# Substitutions in a nanobody against a RelE/ParE family toxin

The target was a type II toxin-antitoxin system RelE/ParE family toxin from Pseudomonadota.

Target sequence: MKDLDRLYEFGVEQFGLKQADRYFDGLIARFEIIARNPWLAPAVEHLLSGLRRSVYFSHSIYYLSDASGIQIIRILGREDVTQALR

Starting nanobody, numbered sequentially along the chain: QVQLQESGGGLVQAGGSLRLSCAASGTTLRFYYVGWYRQAPGKEREFVATILPTGTTNYADSVKGRFTISRDNAKNTVYLQMNSLKPEDTAVYYCAVGSVYNLGPGLRYDYWGQGTQVTVSS

The predicted pose of the binder on its target:
């Protein structure tokens, strides 16, 4: 799944390289926070068993976790979530 | 397809320096953490250094102060600057990359290079 590539290219196009890099460094730092405490974000079990959702500004990070760590499933903007999850 | 190519290895006298490069093709390293590992003959592969997309670095105790990992996203390349080399640094050095999509207590690597030989003579 290539959500990061899609979102990054869009961000560079709309806001320029410097601002996109700053935003995406913060987004990746949120992944690290999630990996340390994967149970703090709310579960969204009705979408998929074990799935959790962490919000970073205008994006939602959907992930699964186990003893090995986390796996990012999707990263969606608010409007994308409505369409992707119907 | 993702490929990693290490370069910069060779023979060097103790106290010398080498700079290893790990160039990636088939993907951008922008969203990968990158690690350097080494393996001497008859020994298990050991951790040397990592760098995250955010720039955060970590080093094995045996190389702290002597080795520096860095990345150049524009060139899609990660470097390992090795100073004050010792005979015990002799090994095949591998770069490895892991997607930030899979994070945990131990780093998991999706792709590995073929390795570059570093030999440090006394």
């Amino acid at each position: 799944m290539k959500d990061l590539d899609r979102l990054y290219e869009f961000g560079v196009e709309q806001f320029g390289l410097k601002q996109a890099d700053r935003y995406f460094d913060g987004l990746i730092a949120r992944f690290e926070i999630i990996a340390r405490n994967p149970w703090l974000a709310p579960a969204v079990e009705h979408l998929l068993s074990g799935l959790r959702r962490s919000v970073y500004f205008s994006h939602s990070i959907y992930y699964l976790s186990d003893a090995s760590g986390i796996q990012i499933i999707r990263i969606l903007g608010r409007e994308d979530v409505t369409q992707a999850l119907r | 397809q993702v490929q990693l190519q290490e370069s910069g290895g060779g023979l060097v006298q103790a106290g010398g320096s080498l700079r290893l490069s790990c160039a990636a093709s088939g993907t951008t390293l922008r969203f990968y953490y990158v690690g350097w590992y080494r393996q001497a003959p008859g020994k298990e592969r050991e951790f040397v250094a990592t760098i995250l997309p955010t720039g955060t670095t970590n080093y094995a105790d045996s190389v702290k102060g002597r080795f520096t990992i860095s990345r150049d996203n524009a060139k899609n390349t990660v470097y390992l600057q090795m100073n004050s080399l010792k005979p015990e640094d002799t090994a095949v050095y591998y770069c490895a990359v892991g997607s930030v999509y899979n994070l945990g207590p131990g780093l998991r690597y999706d792709y590995w290079g073929q390795g570059t030989q570093v030999t440090v003579s006394s």

All structures and effects described here are computed predictions, and none was tested in the laboratory.

## Step 1: Tyr101Ser, Leu103Tyr and Pro105Leu

Together, these CDR3 substitutions reduced predicted binding relative to the starting design, the first template. Binder Tyr101 and Leu103 had formed backbone hydrogen bonds with target strand residues Ile72 and Ile70, while Pro105 grazed the adjoining turn. The variant could not be placed reliably, and no single substitution could be blamed.

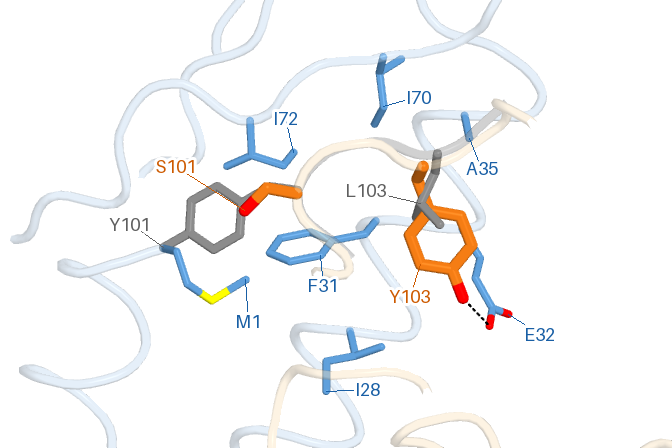
Leu103Tyr and Tyr101Ser near target Phe31, Glu32, Ile70 and Ile72, with old side chains gray, new ones orange and target residues blue. Throughout, dashed lines are the polar contacts of just the one model drawn; only those that persist from model to model count as bonds in the text.

## Step 2: Tyr109Phe

Predicted binding was unchanged by Tyr109Phe, and the template stood. Neither ring had lasting contact with the target from this CDR3 position, so the hydroxyl appeared dispensable. A new hydrogen bond from binder Tyr101 to the target's Met1 backbone brought no evident gain.

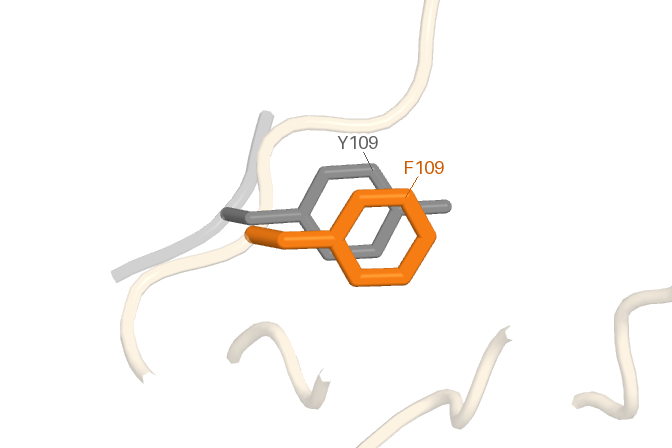
Tyr109Phe, with no target residue close enough to be drawn.

## Step 3: Gly104Ile

Gly104Ile ranked worse than the template. The CDR3 glycine had brushed target Ser68 and Gly69, whereas the isoleucine variant had no dependable binding geometry. A greasy, β-branched side chain may have suited this polar turn poorly.

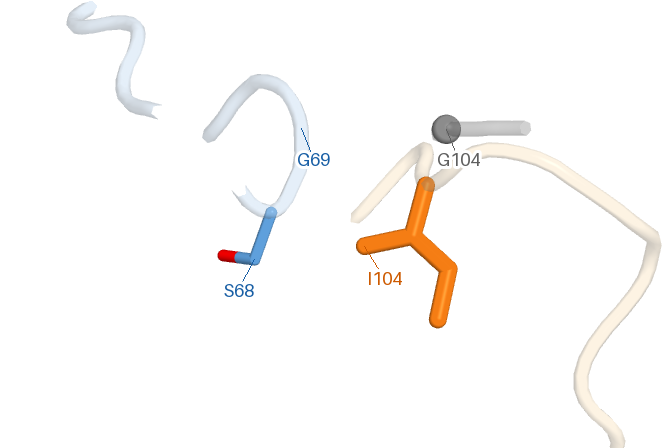
Gly104Ile beside target Ser68 and Gly69.

## Step 4: Pro53Gln

The predicted effect of Pro53Gln, in CDR2, was negative. Proline had rested against Ile28 on a target helix, and with glutamine the binder's position became uncertain. The compact ring probably offered both a nonpolar surface and loop rigidity that glutamine lacked.

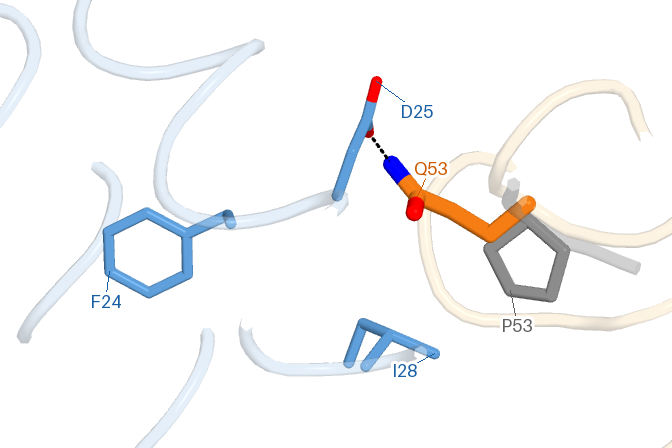
Pro53Gln near target Phe24, Asp25 and Ile28.

## Step 5: Gly106Val

Predicted affinity rose with Gly106Val, and this variant became the template. The CDR3 glycine had made no persistent contact, and valine only skimmed target Ser68. Elsewhere, binder Tyr101 gained contact with target Ile75, while binder Arg30 lost its hydrogen bond to the target's Asp21 backbone. Valine may have helped indirectly by restricting the loop's flexibility.

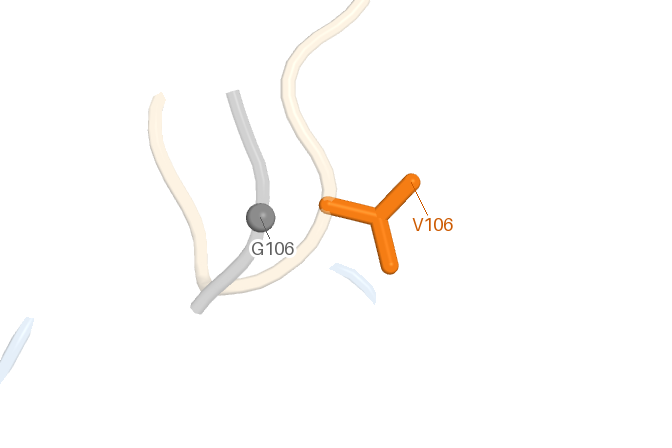
Gly106Val, with no target residue near enough to be shown.

## Step 6: Leu103Tyr

On the Val106 template, Leu103Tyr was predicted to diminish binding. Leucine had nestled against target Phe31 and Glu32. Tyrosine kept the backbone bond to Ile70 but lay against Glu32 and Ala35, and binder Tyr101 lost target Ile75. The larger ring seemed to fit less well beside the helix, giving up the hydrophobic contact with Phe31.

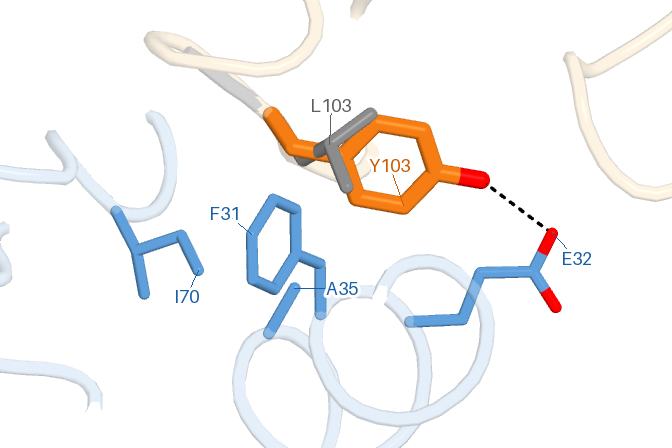
Leu103Tyr among target Phe31, Glu32, Ala35 and Ile70.

## Step 7: Pro105Leu

Pro105Leu alone ranked worse than the template. Proline had lightly touched target Ala67, Ser68 and Gly69. Leucine, which unlike proline has a backbone NH, formed a main-chain hydrogen bond with Ser68, but binder Tyr101 lost target Ile75. In this loop, the new bond apparently did not repay the loss of that contact or of proline's rigidity.

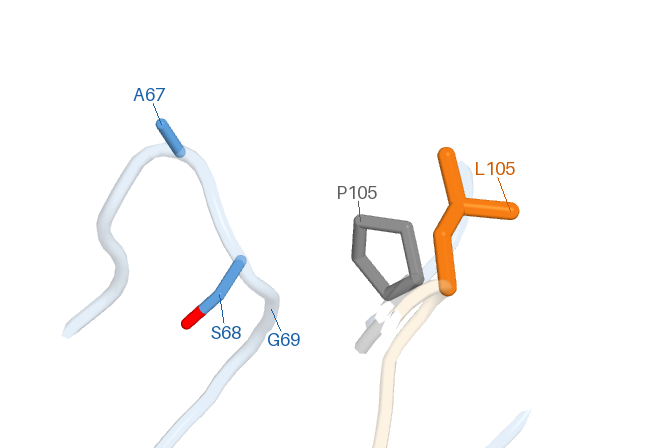
Pro105Leu beside target Ala67, Ser68 and Gly69.

## Step 8: Tyr101Leu

Predicted binding was reduced by Tyr101Leu. Leucine retained contact with target Met1, Leu4 and Ile72 and the backbone bond to Ile72. It lacked tyrosine's contact with Ile75 and hydrogen bond to the Leu4 backbone, suggesting that nonpolar packing alone served this position poorly.

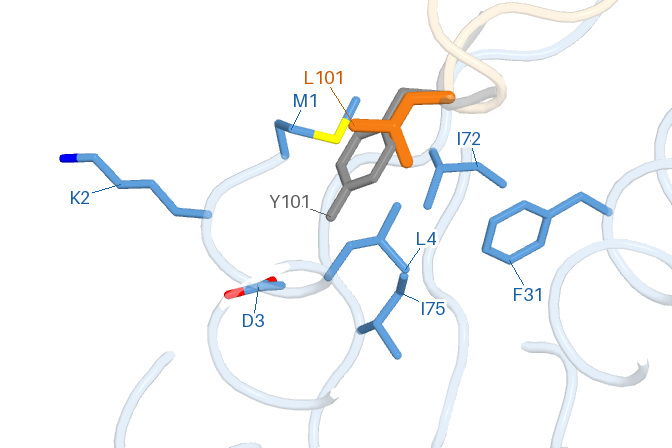
Tyr101Leu among target Met1, Leu4, Ile72 and Ile75.

## Step 9: Gly104Ser

With Gly104Ser, predicted affinity fell. Like glycine, serine only grazed target Ser68 and Gly69. Binder Leu103 gained contact with target Ile70, while binder Tyr101 lost Ile75. Serine may have cost the loop some of glycine's freedom without reaching a useful partner.

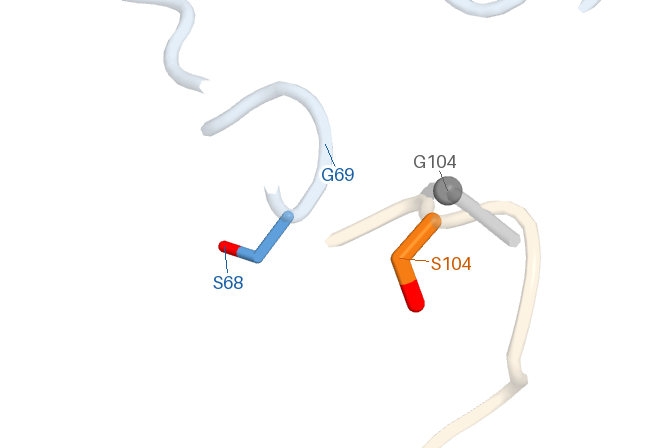
Gly104Ser next to target Ser68 and Gly69.

## Step 10: Tyr101Phe

Tyr101Phe ranked far worse than the Val106 template. It removed only the hydroxyl that had bonded to the target's Leu4 backbone, yet no trustworthy complex emerged. This again suggested a preference for a polar group at binder position 101.

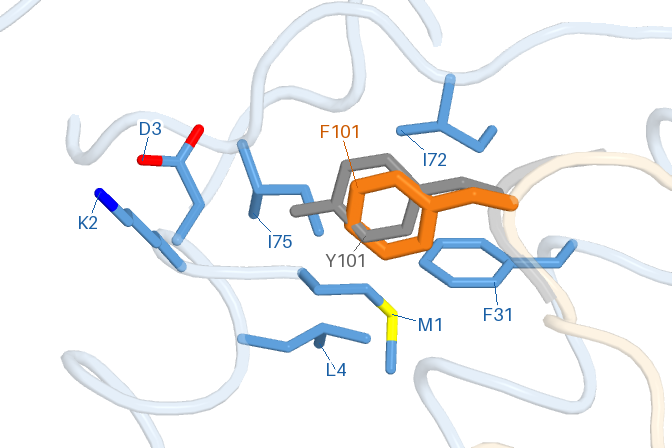
Tyr101Phe near target Met1, Asp3, Leu4, Ile72 and Ile75.

## Step 11: Ser99His, Gly104Arg and Pro105Leu

These three CDR3 substitutions together improved predicted binding and were carried forward as the new template. Where glycine had hardly engaged the target, Arg104 formed a salt bridge with Asp66, hydrogen-bonded to Ser68 and the Ile70 backbone, and lay along Ser68, Gly69 and Ile70. Leu105 made its backbone bond with target Ser68 and now also met Ala35 and Arg36 on the helix.

His99 only brushed target Leu4, whereas serine had contacted Met1. Binder Val100 lost target Ile28, and binder Tyr101 lost its bond to the Leu4 backbone. Arginine's length and charge plausibly suited the acidic strand end, but the gain belonged to the combination. Since Pro105Leu had been unfavorable alone, its value may have depended on its neighbors.

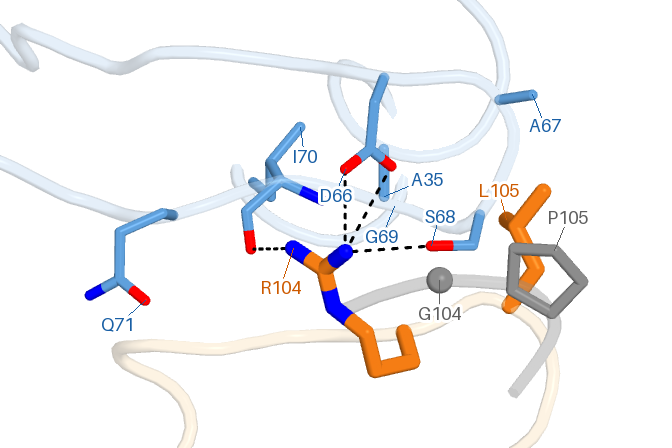
Gly104Arg and Pro105Leu near target Ala35, Asp66, Ser68, Gly69 and Ile70.

## Step 12: His99Arg, Arg104Lys and Leu105Phe

The predicted effect of this trio was strongly negative. The template's contacts with target Asp66, Ser68, Ala35 and Arg36 gave way to an unresolved binding mode. Lysine preserves arginine's charge but has less hydrogen-bonding capacity, and phenylalanine is bulkier than leucine. Either could have mattered, as could the new charge at position 99.

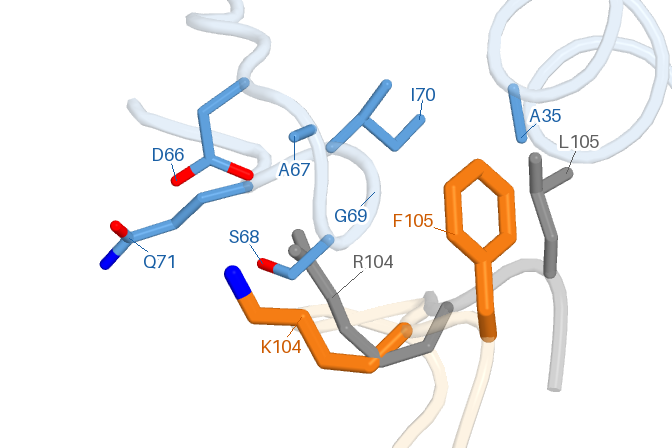
Leu105Phe and Arg104Lys near target Ala35, Asp66, Ser68 and Ile70.

## Step 13: Leu52Val, Tyr101Thr and Arg108His

This combination ranked worse than the template. Val52, in CDR2, lost leucine's faint contact with target Glu32, and CDR3 position 108 remained unengaged. Thr101 kept its backbone bonds to target Gln71 and Ile72 but exchanged Leu4 and Ile75 for Met1.

Binder Val100 and Leu103 gained contact with target Ile28 and Ile70, respectively. However, binder Arg104 no longer lay against Ile70, and Leu105 left Ala35 and Arg36. This loosening may explain the decline, though it could not be traced to one substitution.

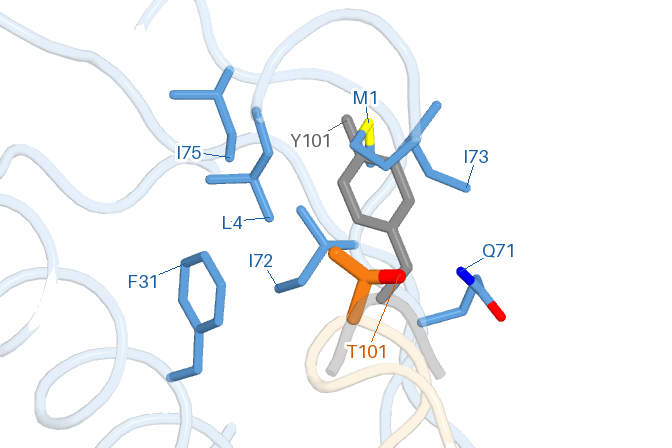
Tyr101Thr near target Met1, Leu4, Gln71, Ile72 and Ile75.

## Step 14: Tyr101Phe

On the template carrying Arg104, Tyr101Phe sharply reduced predicted binding. Phenylalanine kept tyrosine's contacts with target Leu4, Ile72 and Ile75 and its backbone bonds to Gln71 and Ile72, and it added Met1. The contacts did not explain the loss, since the hydroxyl's bond to Leu4 was already absent from this template.

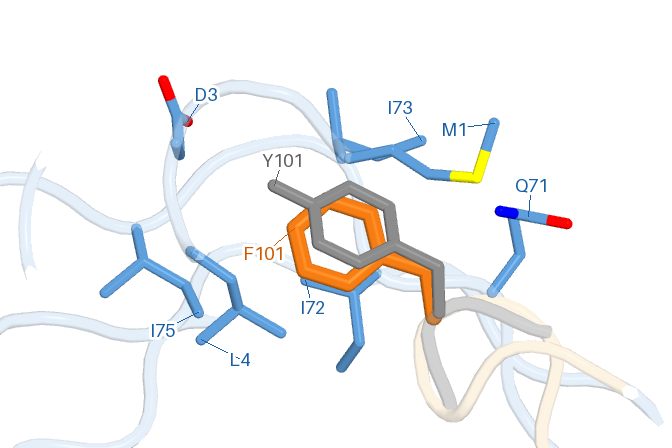
Tyr101Phe among target Met1, Leu4, Gln71, Ile72 and Ile75.

## Step 15: Tyr101Ser

Tyr101Ser was predicted to boost binding, and the variant became the template. Serine gave up target Leu4 and Ile75, contacted Met1 and Ile72, and preserved the backbone bonds to Gln71 and Ile72. Binder Val100 regained target Ile28.

With the loop held at positions 104 and 105, a small polar residue may have let it settle more comfortably. The same substitution had been part of the unfavorable set in step 1, with different neighbors.

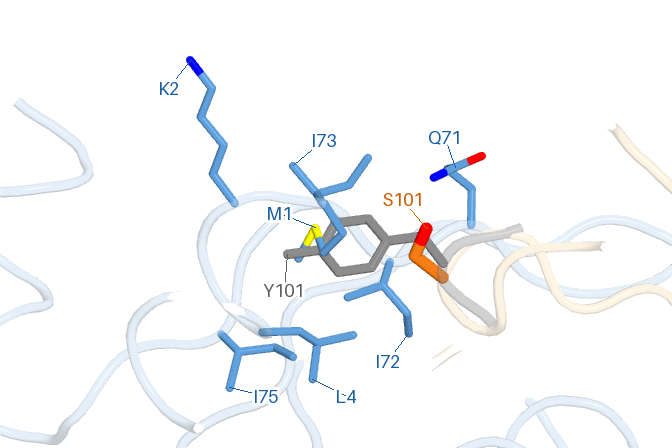
Tyr101Ser near target Met1, Leu4, Gln71 and Ile72.

## Step 16: His99Ile, Ser101Val and Asn102Tyr

Predicted affinity fell steeply with these three CDR3 substitutions. In the Ser101 template, His99 had contacted target Met1, Ser101 had paired with Ile72, and Asn102 had leaned on Gln71. The variant found no convincing placement. Making this polar stretch more hydrophobic may have disturbed the strand pairing, but the individual effects were not separable.

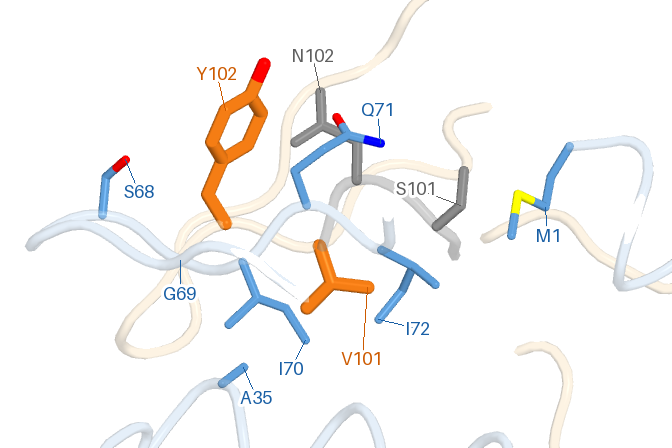
Ser101Val and Asn102Tyr, laid onto the earlier design's pose, near target Met1, Ile70, Gln71 and Ile72.

## Step 17: Phe31Ile

Phe31Ile, in the binder's CDR1, ranked far worse than the template. The phenylalanine had sat among target Leu4, Tyr8, Phe24 and Ile28, and without it the complex was poorly defined. Isoleucine, though hydrophobic, probably lacked the reach and flat surface needed for this partly aromatic patch.

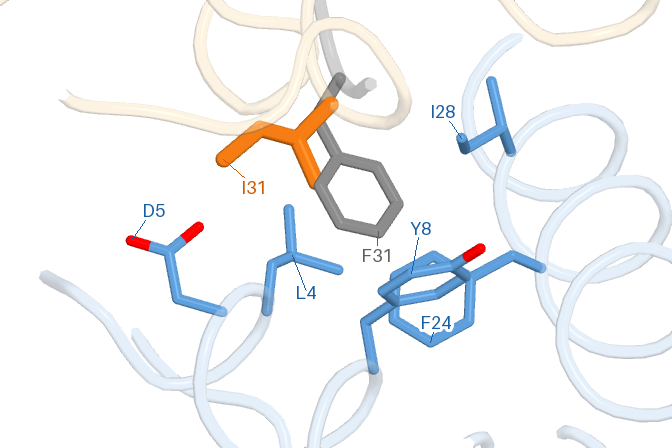
Binder Phe31Ile among target Leu4, Tyr8, Phe24 and Ile28.

## Step 18: Arg104Asn

Arg104Asn was predicted to diminish binding greatly, and the template was retained. Asparagine contacted only target Ser68, forfeiting the Asp66 salt bridge and the hydrogen bonds to Ser68 and Ile70. Binder Ser101 and Asn102 also lost target Gln71, and Leu105 lost Ala35. This single substitution supported the inference that arginine's reach and charge secured the surrounding loop.

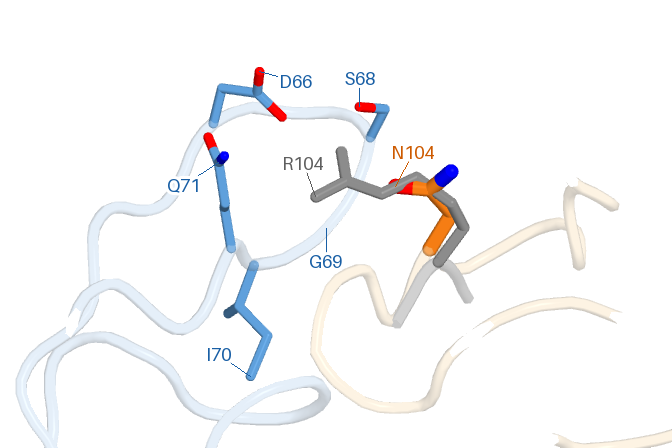
Arg104Asn near target Asp66, Ser68, Gly69, Ile70 and Gln71.

## The final design

The best design was that of step 15, carrying Ser99His, Tyr101Ser, Gly104Arg, Pro105Leu and Gly106Val. It ranked far better than the starting nanobody, and its interface was predicted with confidence.

Final sequence: QVQLQESGGGLVQAGGSLRLSCAASGTTLRFYYVGWYRQAPGKEREFVATILPTGTTNYADSVKGRFTISRDNAKNTVYLQMNSLKPEDTAVYYCAVGHVSNLRLVLRYDYWGQGTQVTVSS

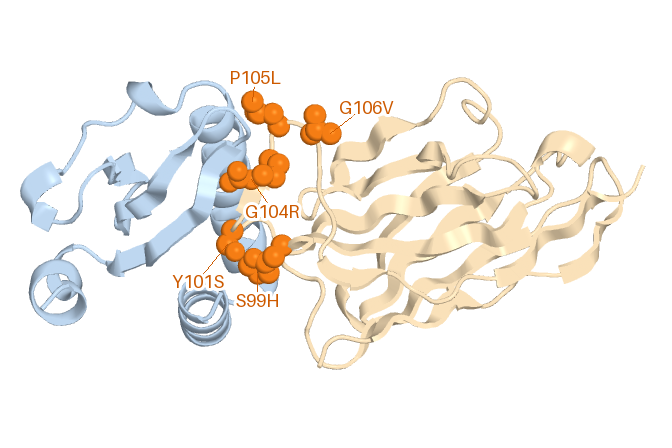
The final complex, with the target pale blue, the binder pale orange and side chains that differ from the start as orange spheres.

## What the predictions favored

On the target's helices, the predictions favored an aromatic ring at binder position 31, set among Leu4, Tyr8, Phe24 and Ile28, and a compact proline at position 53 against Ile28. Binder Arg30 added salt bridges to target Asp21 and Asp25, and Thr54 and Val100 also covered Ile28, although these three were never varied.

Along the target's strand and turn, the favored CDR3 paired its backbone at positions 101, 103 and 105 with Ile72, Ile70 and Ser68. Position 101 did best with serine once the loop held His99, Arg104 and Leu105. Position 103 suited leucine against target Phe31, and position 104 a long, positively charged arginine reaching Asp66. Leu105, beside target Ala35 and Arg36, appeared in a gain only with companion substitutions, while Val106 helped with almost no direct contact.

The predictions disfavored isoleucine at binder position 31, glutamine at 53, phenylalanine or leucine at 101, tyrosine at 103, and isoleucine, serine or asparagine at 104.